# Designing a minibinder for a VapC toxin

The surface covered here centers on an exposed strand of the target, flanked by nonpolar side chains and several acidic ones. The target is a type II toxin-antitoxin system VapC family toxin from Thermoproteota, possibly a single domain of it.

Target sequence: MFTVVEYPPSLKYVPEVIYPTKRDYALAIKWQVMLRKRGSPLPAVDLLIAAIAFNRGMELVTLDKHFEAVKQVEPQLRIVNRV

Starting minibinder: HSIEKAIRAAIKATTKIIEILLRRASRSRRRGRRVLIAVTFPVPDPHDGRPHFETIVFEVPIPPGGGARRILRRILKVAKDALKKMIKEILKKQ

Co-folded model of the target and the binder:
Amino acid sequence: MFTVVEYPPSLKYVPEVIYPTKRDYALAIKWQVMLRKRGSPLPAVDLLIAAIAFNRGMELVTLDKHFEAVKQVEPQLRIVNRV
Amino acid sequence: HSIEKAIRAAIKATTKIIEILLRRASRSRRRGRRVLIAVTFPVPDPHDGRPHFETIVFEVPIPPGGGARRILRRILKVAKDALKKMIKEILKKQ
């Protein structure tokens, strides 16, 4: 469960509201199964966020380093956490 | 006090993330992209006061060229106000 920021209408580059899809949930479940086998499970919300970024071709920008565990099972996920 | 702590933590994390994006935009001017920012911050559990974590997610468009810095700075200003509202709503519902 996570909260999506809505931008005011005056911002020229308004992002779309993010709604998780069945594909996002399915991918997050798949990753959790794989991560549990490796001893590195993550919170379900974090996996859903990473799945959204991956399925939509976005870089995931976060200071939370435990997202790096997803790369063990999905090396193509792009994570930015420093310059 | 606990609400204020959560707001400060979320704003601090968001500011650091936007600074990362600002510095990366200065190095890369090739093409536009969209990034997903995830900000995780501790929130006290209303039952026992132990922290649990909430995450707020932003989709941020980054245009190509020199406009990225101005857009990112405007997004930071908007994000601070939005974070205050959203965190208050989250804690109010608890």

The 94-residue binder has two helices and two strands. Its first strand pairs with the target backbone at E59 and V61, and its first helix lies over target V61, L63 and V80 to V83. Structures and binding effects alike come from a prediction model, so they are presumably sensible estimates, but none is measured.

Each variant is compared with the baseline, the best design so far. All substitutions are in the binder.

## Variant 1: L36F and V78L

L36, in the first strand, rests against target A53 and M58, while V78, in the second helix, meets target Y7. What happens when both grow?

Prediction: The pair is strongly disfavored by the calculation. The model cannot place the binder reliably. Crowding is plausible, but neither substitution can be singled out.

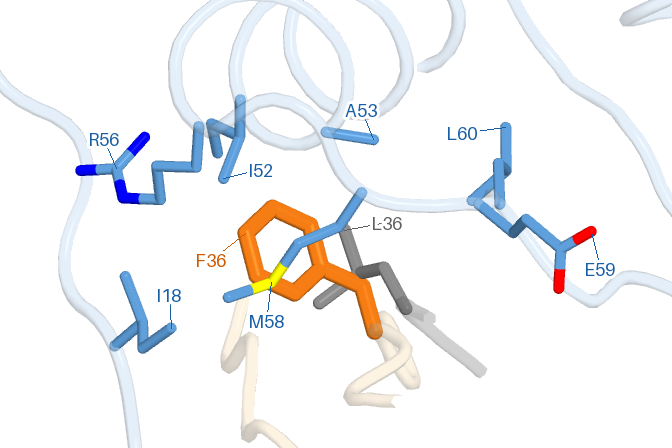
L36F near target I52, A53, M58 and L60, with the old side chain gray, the new one orange and target residues blue. In every panel, a dashed line is a polar contact in that particular model; the discussion ignores those that don't recur across predictions.

## Variant 2: F53R

Binder F53, in the second strand, has no lasting target contact. What does a positive charge do here?

Prediction: F53R comes out ahead and joins the baseline. The arginine forms a salt bridge with target D64, probably exploiting an acidic patch that phenylalanine cannot pair with.

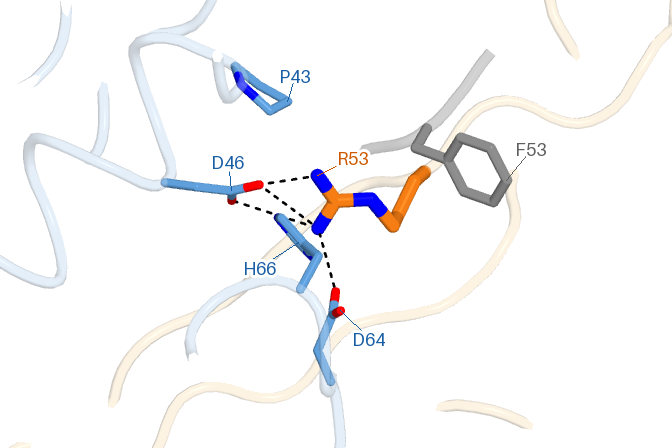
F53R beside target D46, D64 and H66.

## Variant 3: I90V

I90, in the second helix, makes no consistent contact with the target. Does one methyl group matter?

Prediction: The substitution is disfavored. Valine only grazes target M1, and the contacts offer no explanation.

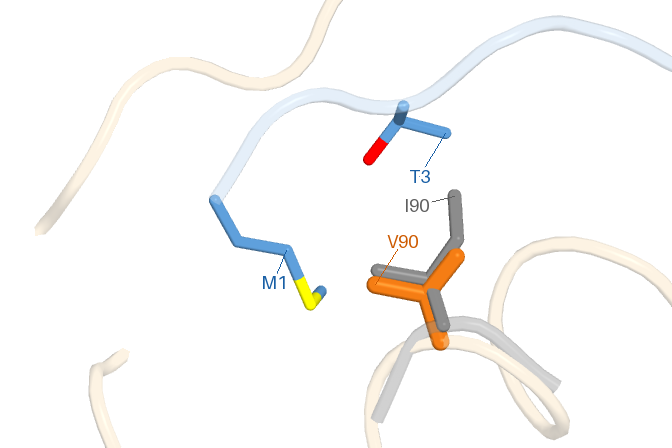
I90V near target M1 and T3, with the old binder overlaid on the new pose.

## Variant 4: I56W and V78I

Neither I56, in the second strand, nor V78 now touches the target consistently. How do larger side chains fare?

Prediction: This variant falls far behind in the prediction. Neither new residue engages the target, but binder R24 trades target R82 and V83 for a salt bridge with E59. The effect may be indirect, and either substitution could be responsible.

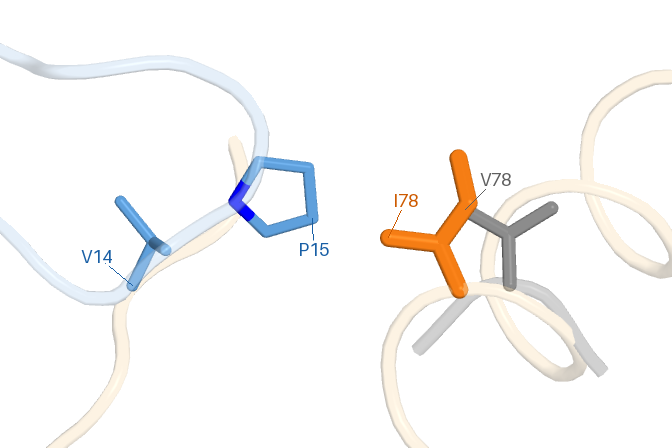
V78I with target V14 and P15.

## Variant 5: R34P

R34, in the first strand, leans on target M58. What does proline do there?

Prediction: R34P is predicted to be very harmful. Proline only brushes target M58 and E59, binder R33 loses its salt bridge to E59, and R24 again switches partners. Proline's restricted backbone may distort the pairing strand.

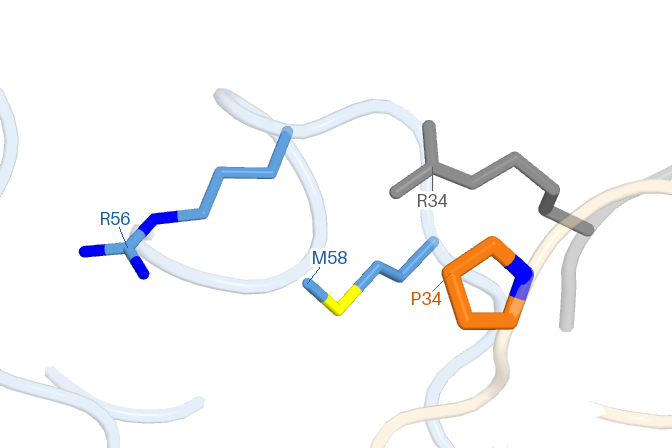
R34P near target R56 and M58.

## Variant 6: A38V

A38, in the first strand, hydrogen-bonds through its backbone to target V61 and T62. How does a branched side chain compare?

Prediction: A38V is predicted to be harmless but no better, so alanine stays. Valine keeps those bonds and reaches target I49, L60 and F67. Binder T55 loses I49, perhaps offsetting the gain.

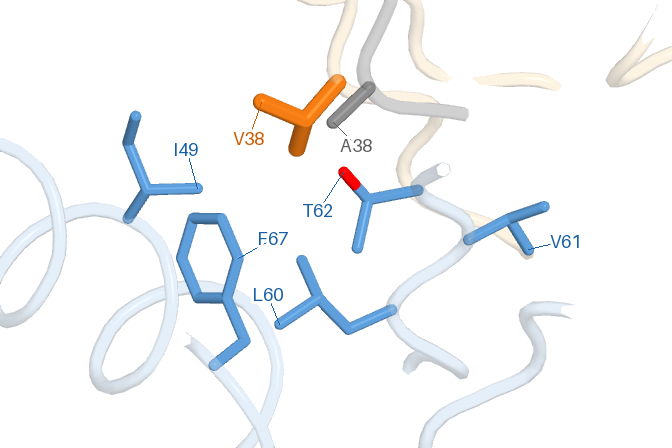
A38V among target I49, L60, V61, T62 and F67.

## Variant 7: F58Y

F58, in the second strand, lightly touches target Y13. What does an added hydroxyl do?

Prediction: The calculation disfavors it. Tyrosine skims target Y7 instead, and its hydroxyl finds no evident partner, though such faint contacts explain little.

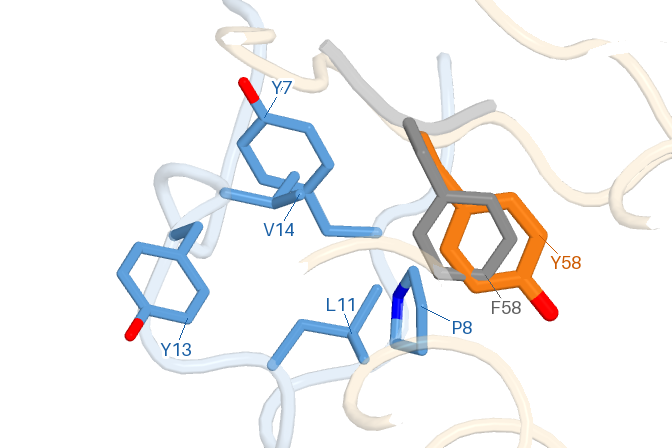
F58Y near target Y7, L11 and Y13.

## Variant 8: R33F

R33, in the first strand, forms a salt bridge with target E59. Can an aromatic ring stand in?

Prediction: R33F is strongly disfavored by the calculation. The ring scarcely reaches E59, and binder R24 leaves target R82 and V83 to pair with it. That acid appears to need a positive partner at position 33.

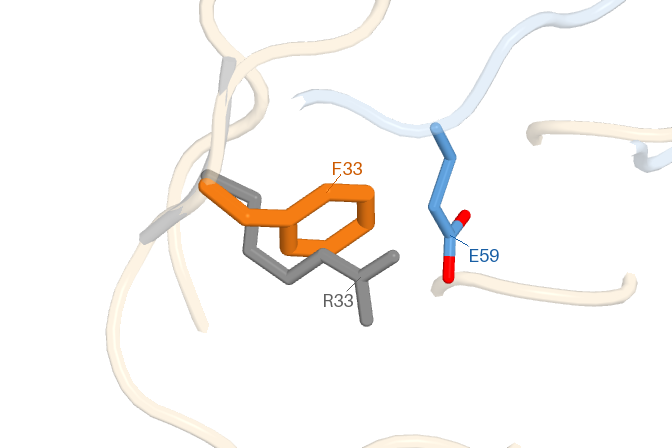
R33F and target E59, with the old binder overlaid on the new pose.

## Variant 9: A13V

A13, in the first helix, just reaches target L63. What do two more methyl groups do?

Prediction: A13V is predicted to be helpful and enters the baseline alongside F53R. Valine settles against L63, probably burying more nonpolar surface.

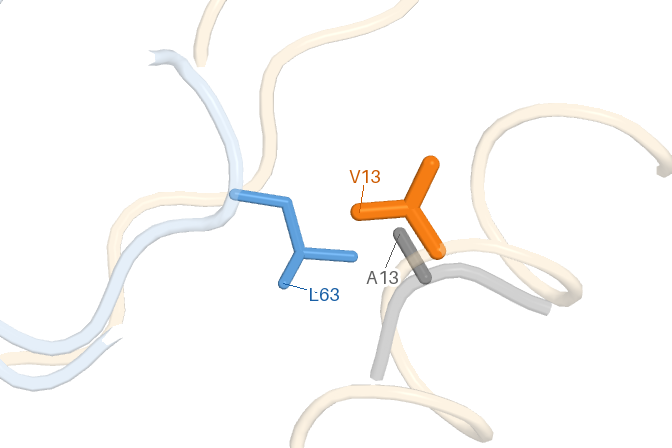
A13V beside target L63.

## Variant 10: E59A

Binder E59, in the second strand, lies against target M58. What follows from trimming it?

Prediction: The calculation finds little difference, and the baseline stands. The pose shifts, and alanine meets target E6 and pairs with the backbone of V5 and Y7. Binder R34 loses a backbone bond to target E59, so gains and losses may cancel.

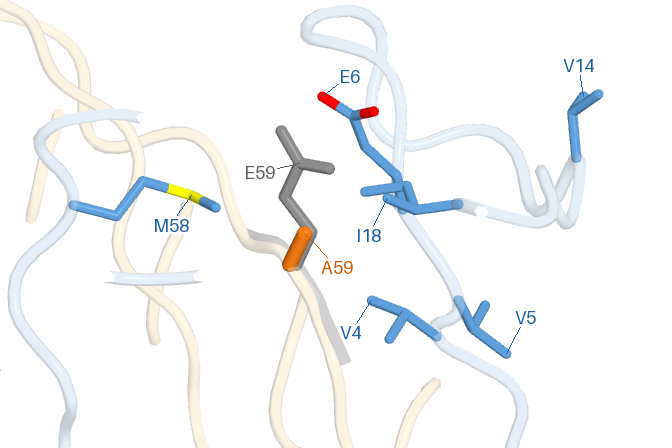
E59A near target V5, E6 and M58.

## Variant 11: R23G

R23, in the first helix, rests on target V83. What if its side chain is removed?

Prediction: R23G comes out level and is not kept. The binder shifts and glycine hardly touches V83, suggesting that this contact is dispensable.

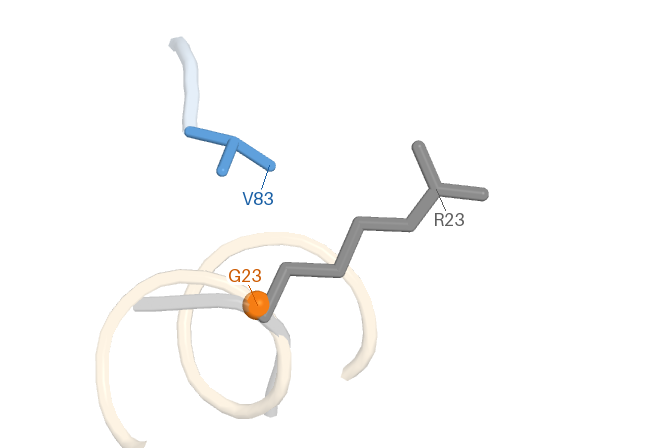
R23G beside target V83.

## Variant 12: I17L and V78R

I17, in the first helix, covers target V61 and L63, while V78 has no regular partner. How do leucine and arginine compare?

Prediction: Together they are predicted to be neutral, leaving the baseline unchanged. In a shifted pose, leucine adds target T62, while arginine finds no stable contact. Their separate effects are unknown.

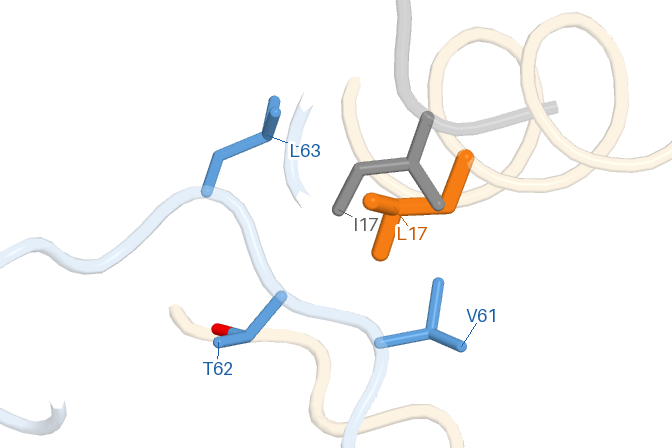
I17L with target V61, T62 and L63.

## Variant 13: I20D

I20, in the first helix, sits against target R82 and V83. What does an acid do near that arginine?

Prediction: I20D comes out far behind in the prediction. Aspartate holds neither residue, the pose moves, and binder K16, R23 and R24 each lose a contact. Nonpolar bulk here probably helps seat the helix.

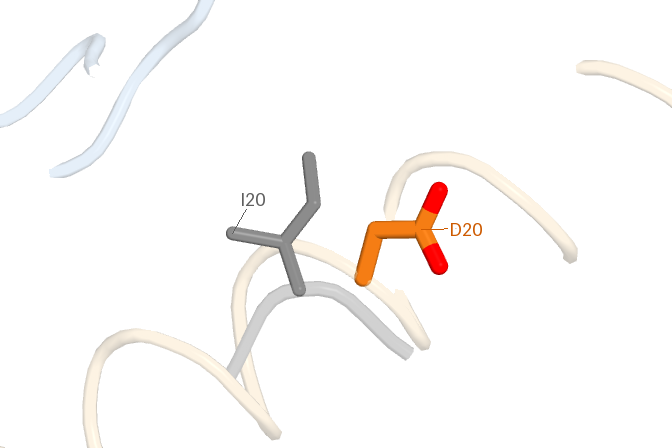
I20D, with the old binder overlaid on the new pose and no target residue near enough to draw.

## Variant 14: L21R

L21, in the first helix, contacts target V61. How does arginine fare in its place?

Prediction: The calculation strongly disfavors L21R. No dependable pose emerges, possibly because burying a charge against valine is costly.

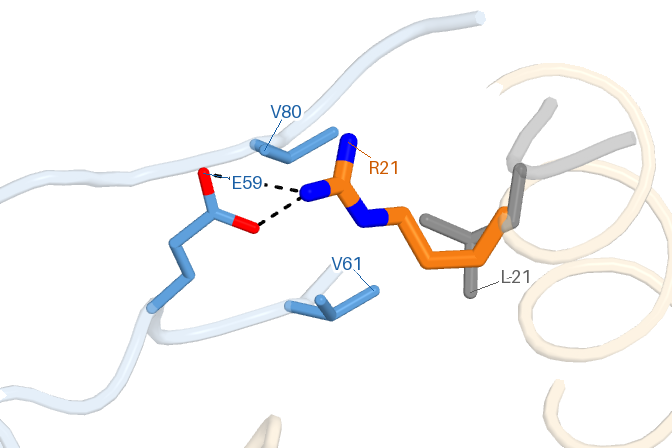
L21R near target E59, V61 and V80.

## Variant 15: V57P and I71V

V57, in the second strand, touches target I49, and I71, in the second helix, currently has no firm target contact. What do proline and valine do?

Prediction: The pair is favored, and both join the baseline. In a shifted pose, proline contacts target I18 as well as I49, while V71 remains unengaged. Binder L36 gains target I49 and I52, and I37 gains V61. Closer nonpolar packing may explain the result, but neither substitution is tested alone.

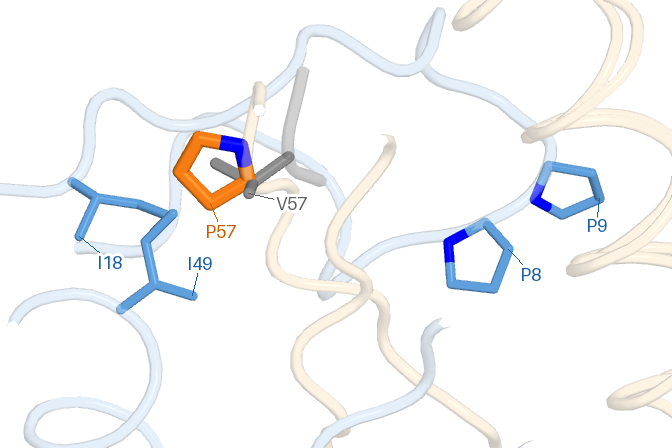
V57P among target P8, P9, I18 and I49.

## Variant 16: I17L and A82R

I17 still covers target V61 and L63, and A82, in the second helix, has no persistent contact. What does this combination do?

Prediction: It is predicted to be harmful. Leucine adds target T62 and arginine hydrogen-bonds to the backbone of target P15, but binder T55 loses its bond to target D46. That loss may outweigh the gains.

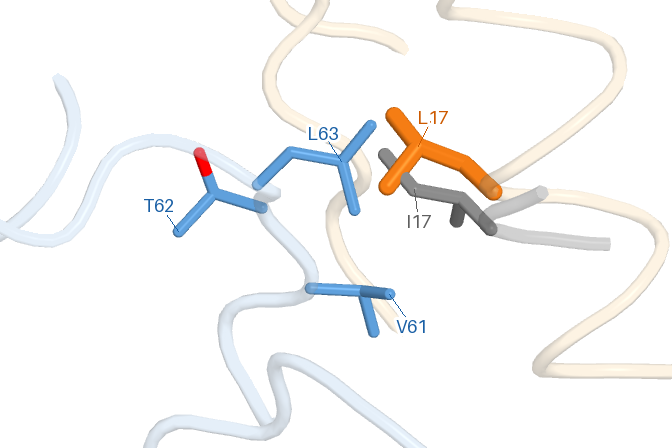
I17L beside target V61, T62 and L63.

## Variant 17: R53A

Binder R53 now forms salt bridges with target D46 and D64 and leans on H66. What does alanine change?

Prediction: R53A comes out behind. All these contacts vanish. Since arginine outperforms both phenylalanine and alanine, charge probably matters more than bulk here.

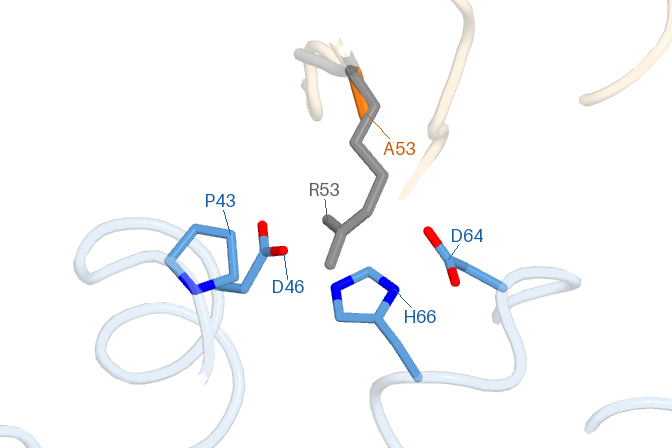
R53A near target D46, D64 and H66.

## Variant 18: R34G

Binder R34 now forms a salt bridge with target E16. How does glycine compare?

Prediction: R34G is predicted to be very harmful. That bridge disappears, as does the one from binder R33 to target E59. Glycine and proline both form strands poorly, so each may unsettle this segment as well as removing its charge.

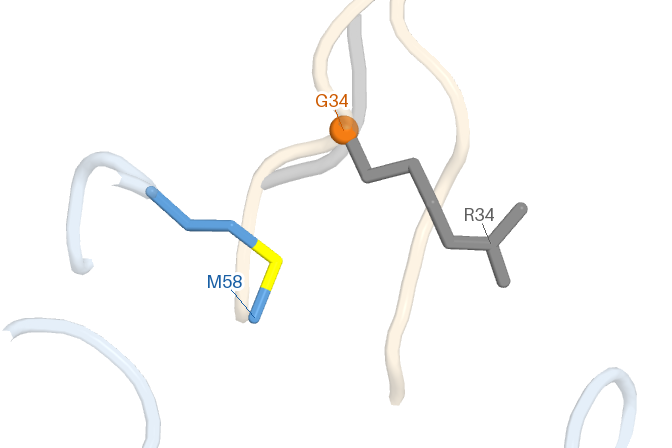
R34G and target M58, with the old binder overlaid on the new pose.

## Variant 19: I17L and E89R

I17 meets target V61 and L63, while E89, in the second helix, has no steady partner. What happens when leucine accompanies a charge reversal?

Prediction: The calculation disfavors the pair. The pose shifts, leucine again adds target T62, and arginine merely grazes target Y13. The contacts do not reveal the cause.

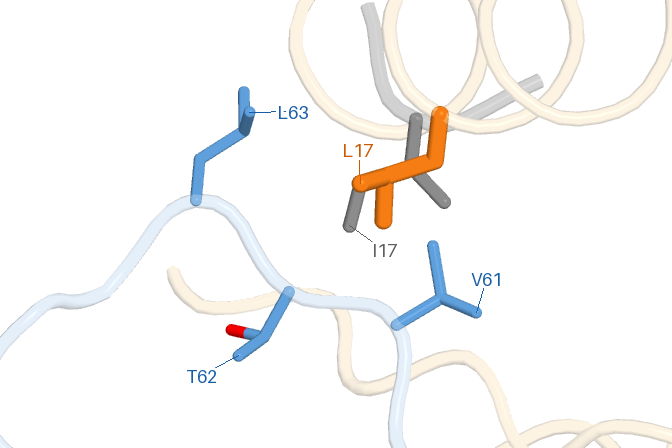
I17L near target V61, T62 and L63.

## The resulting design

The best design carries A13V, F53R, V57P and I71V. It comes out far ahead of the start in the prediction, with a confidently modelled interface.

Final sequence: HSIEKAIRAAIKVTTKIIEILLRRASRSRRRGRRVLIAVTFPVPDPHDGRPHRETIPFEVPIPPGGGARRVLRRILKVAKDALKKMIKEILKKQ

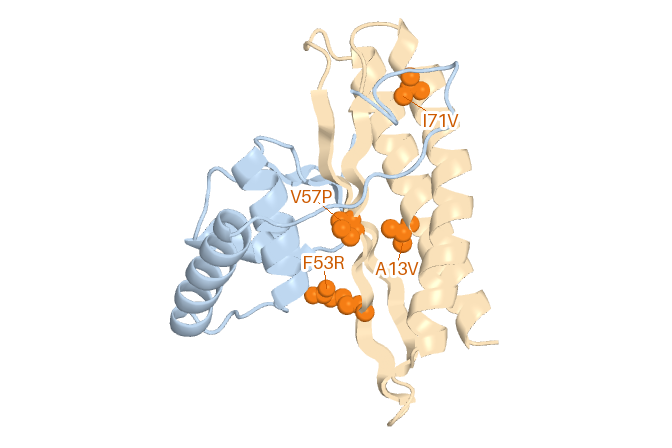
The final complex, with the target pale blue, the binder pale orange and the substituted side chains as orange spheres.

## What this target wants

The predictions favor a paired strand supported by nonpolar packing. Binder L36 and A38 bond to the target backbone from E59 to T62, while L36 and P57 cover the patch around target I49. In the first helix, nonpolar I17 and L21 cover target V61, and I20 rests on R82. Valine is favored over alanine at binder position 13, although its contact with L63 is not always present.

Around this core, the predictions favor arginine at binder positions 33, 34 and 53, facing target E59, E16 and the D46/D64 pair, respectively. Positions 23, 38 and 59 tolerate the substitutions tried.

The calculations argue against aspartate at 20, arginine at 21, phenylalanine at 33, and proline or glycine at 34. F58Y and I90V are also disfavored, and the paired results suggest caution with large aromatic residues at 36 and 56.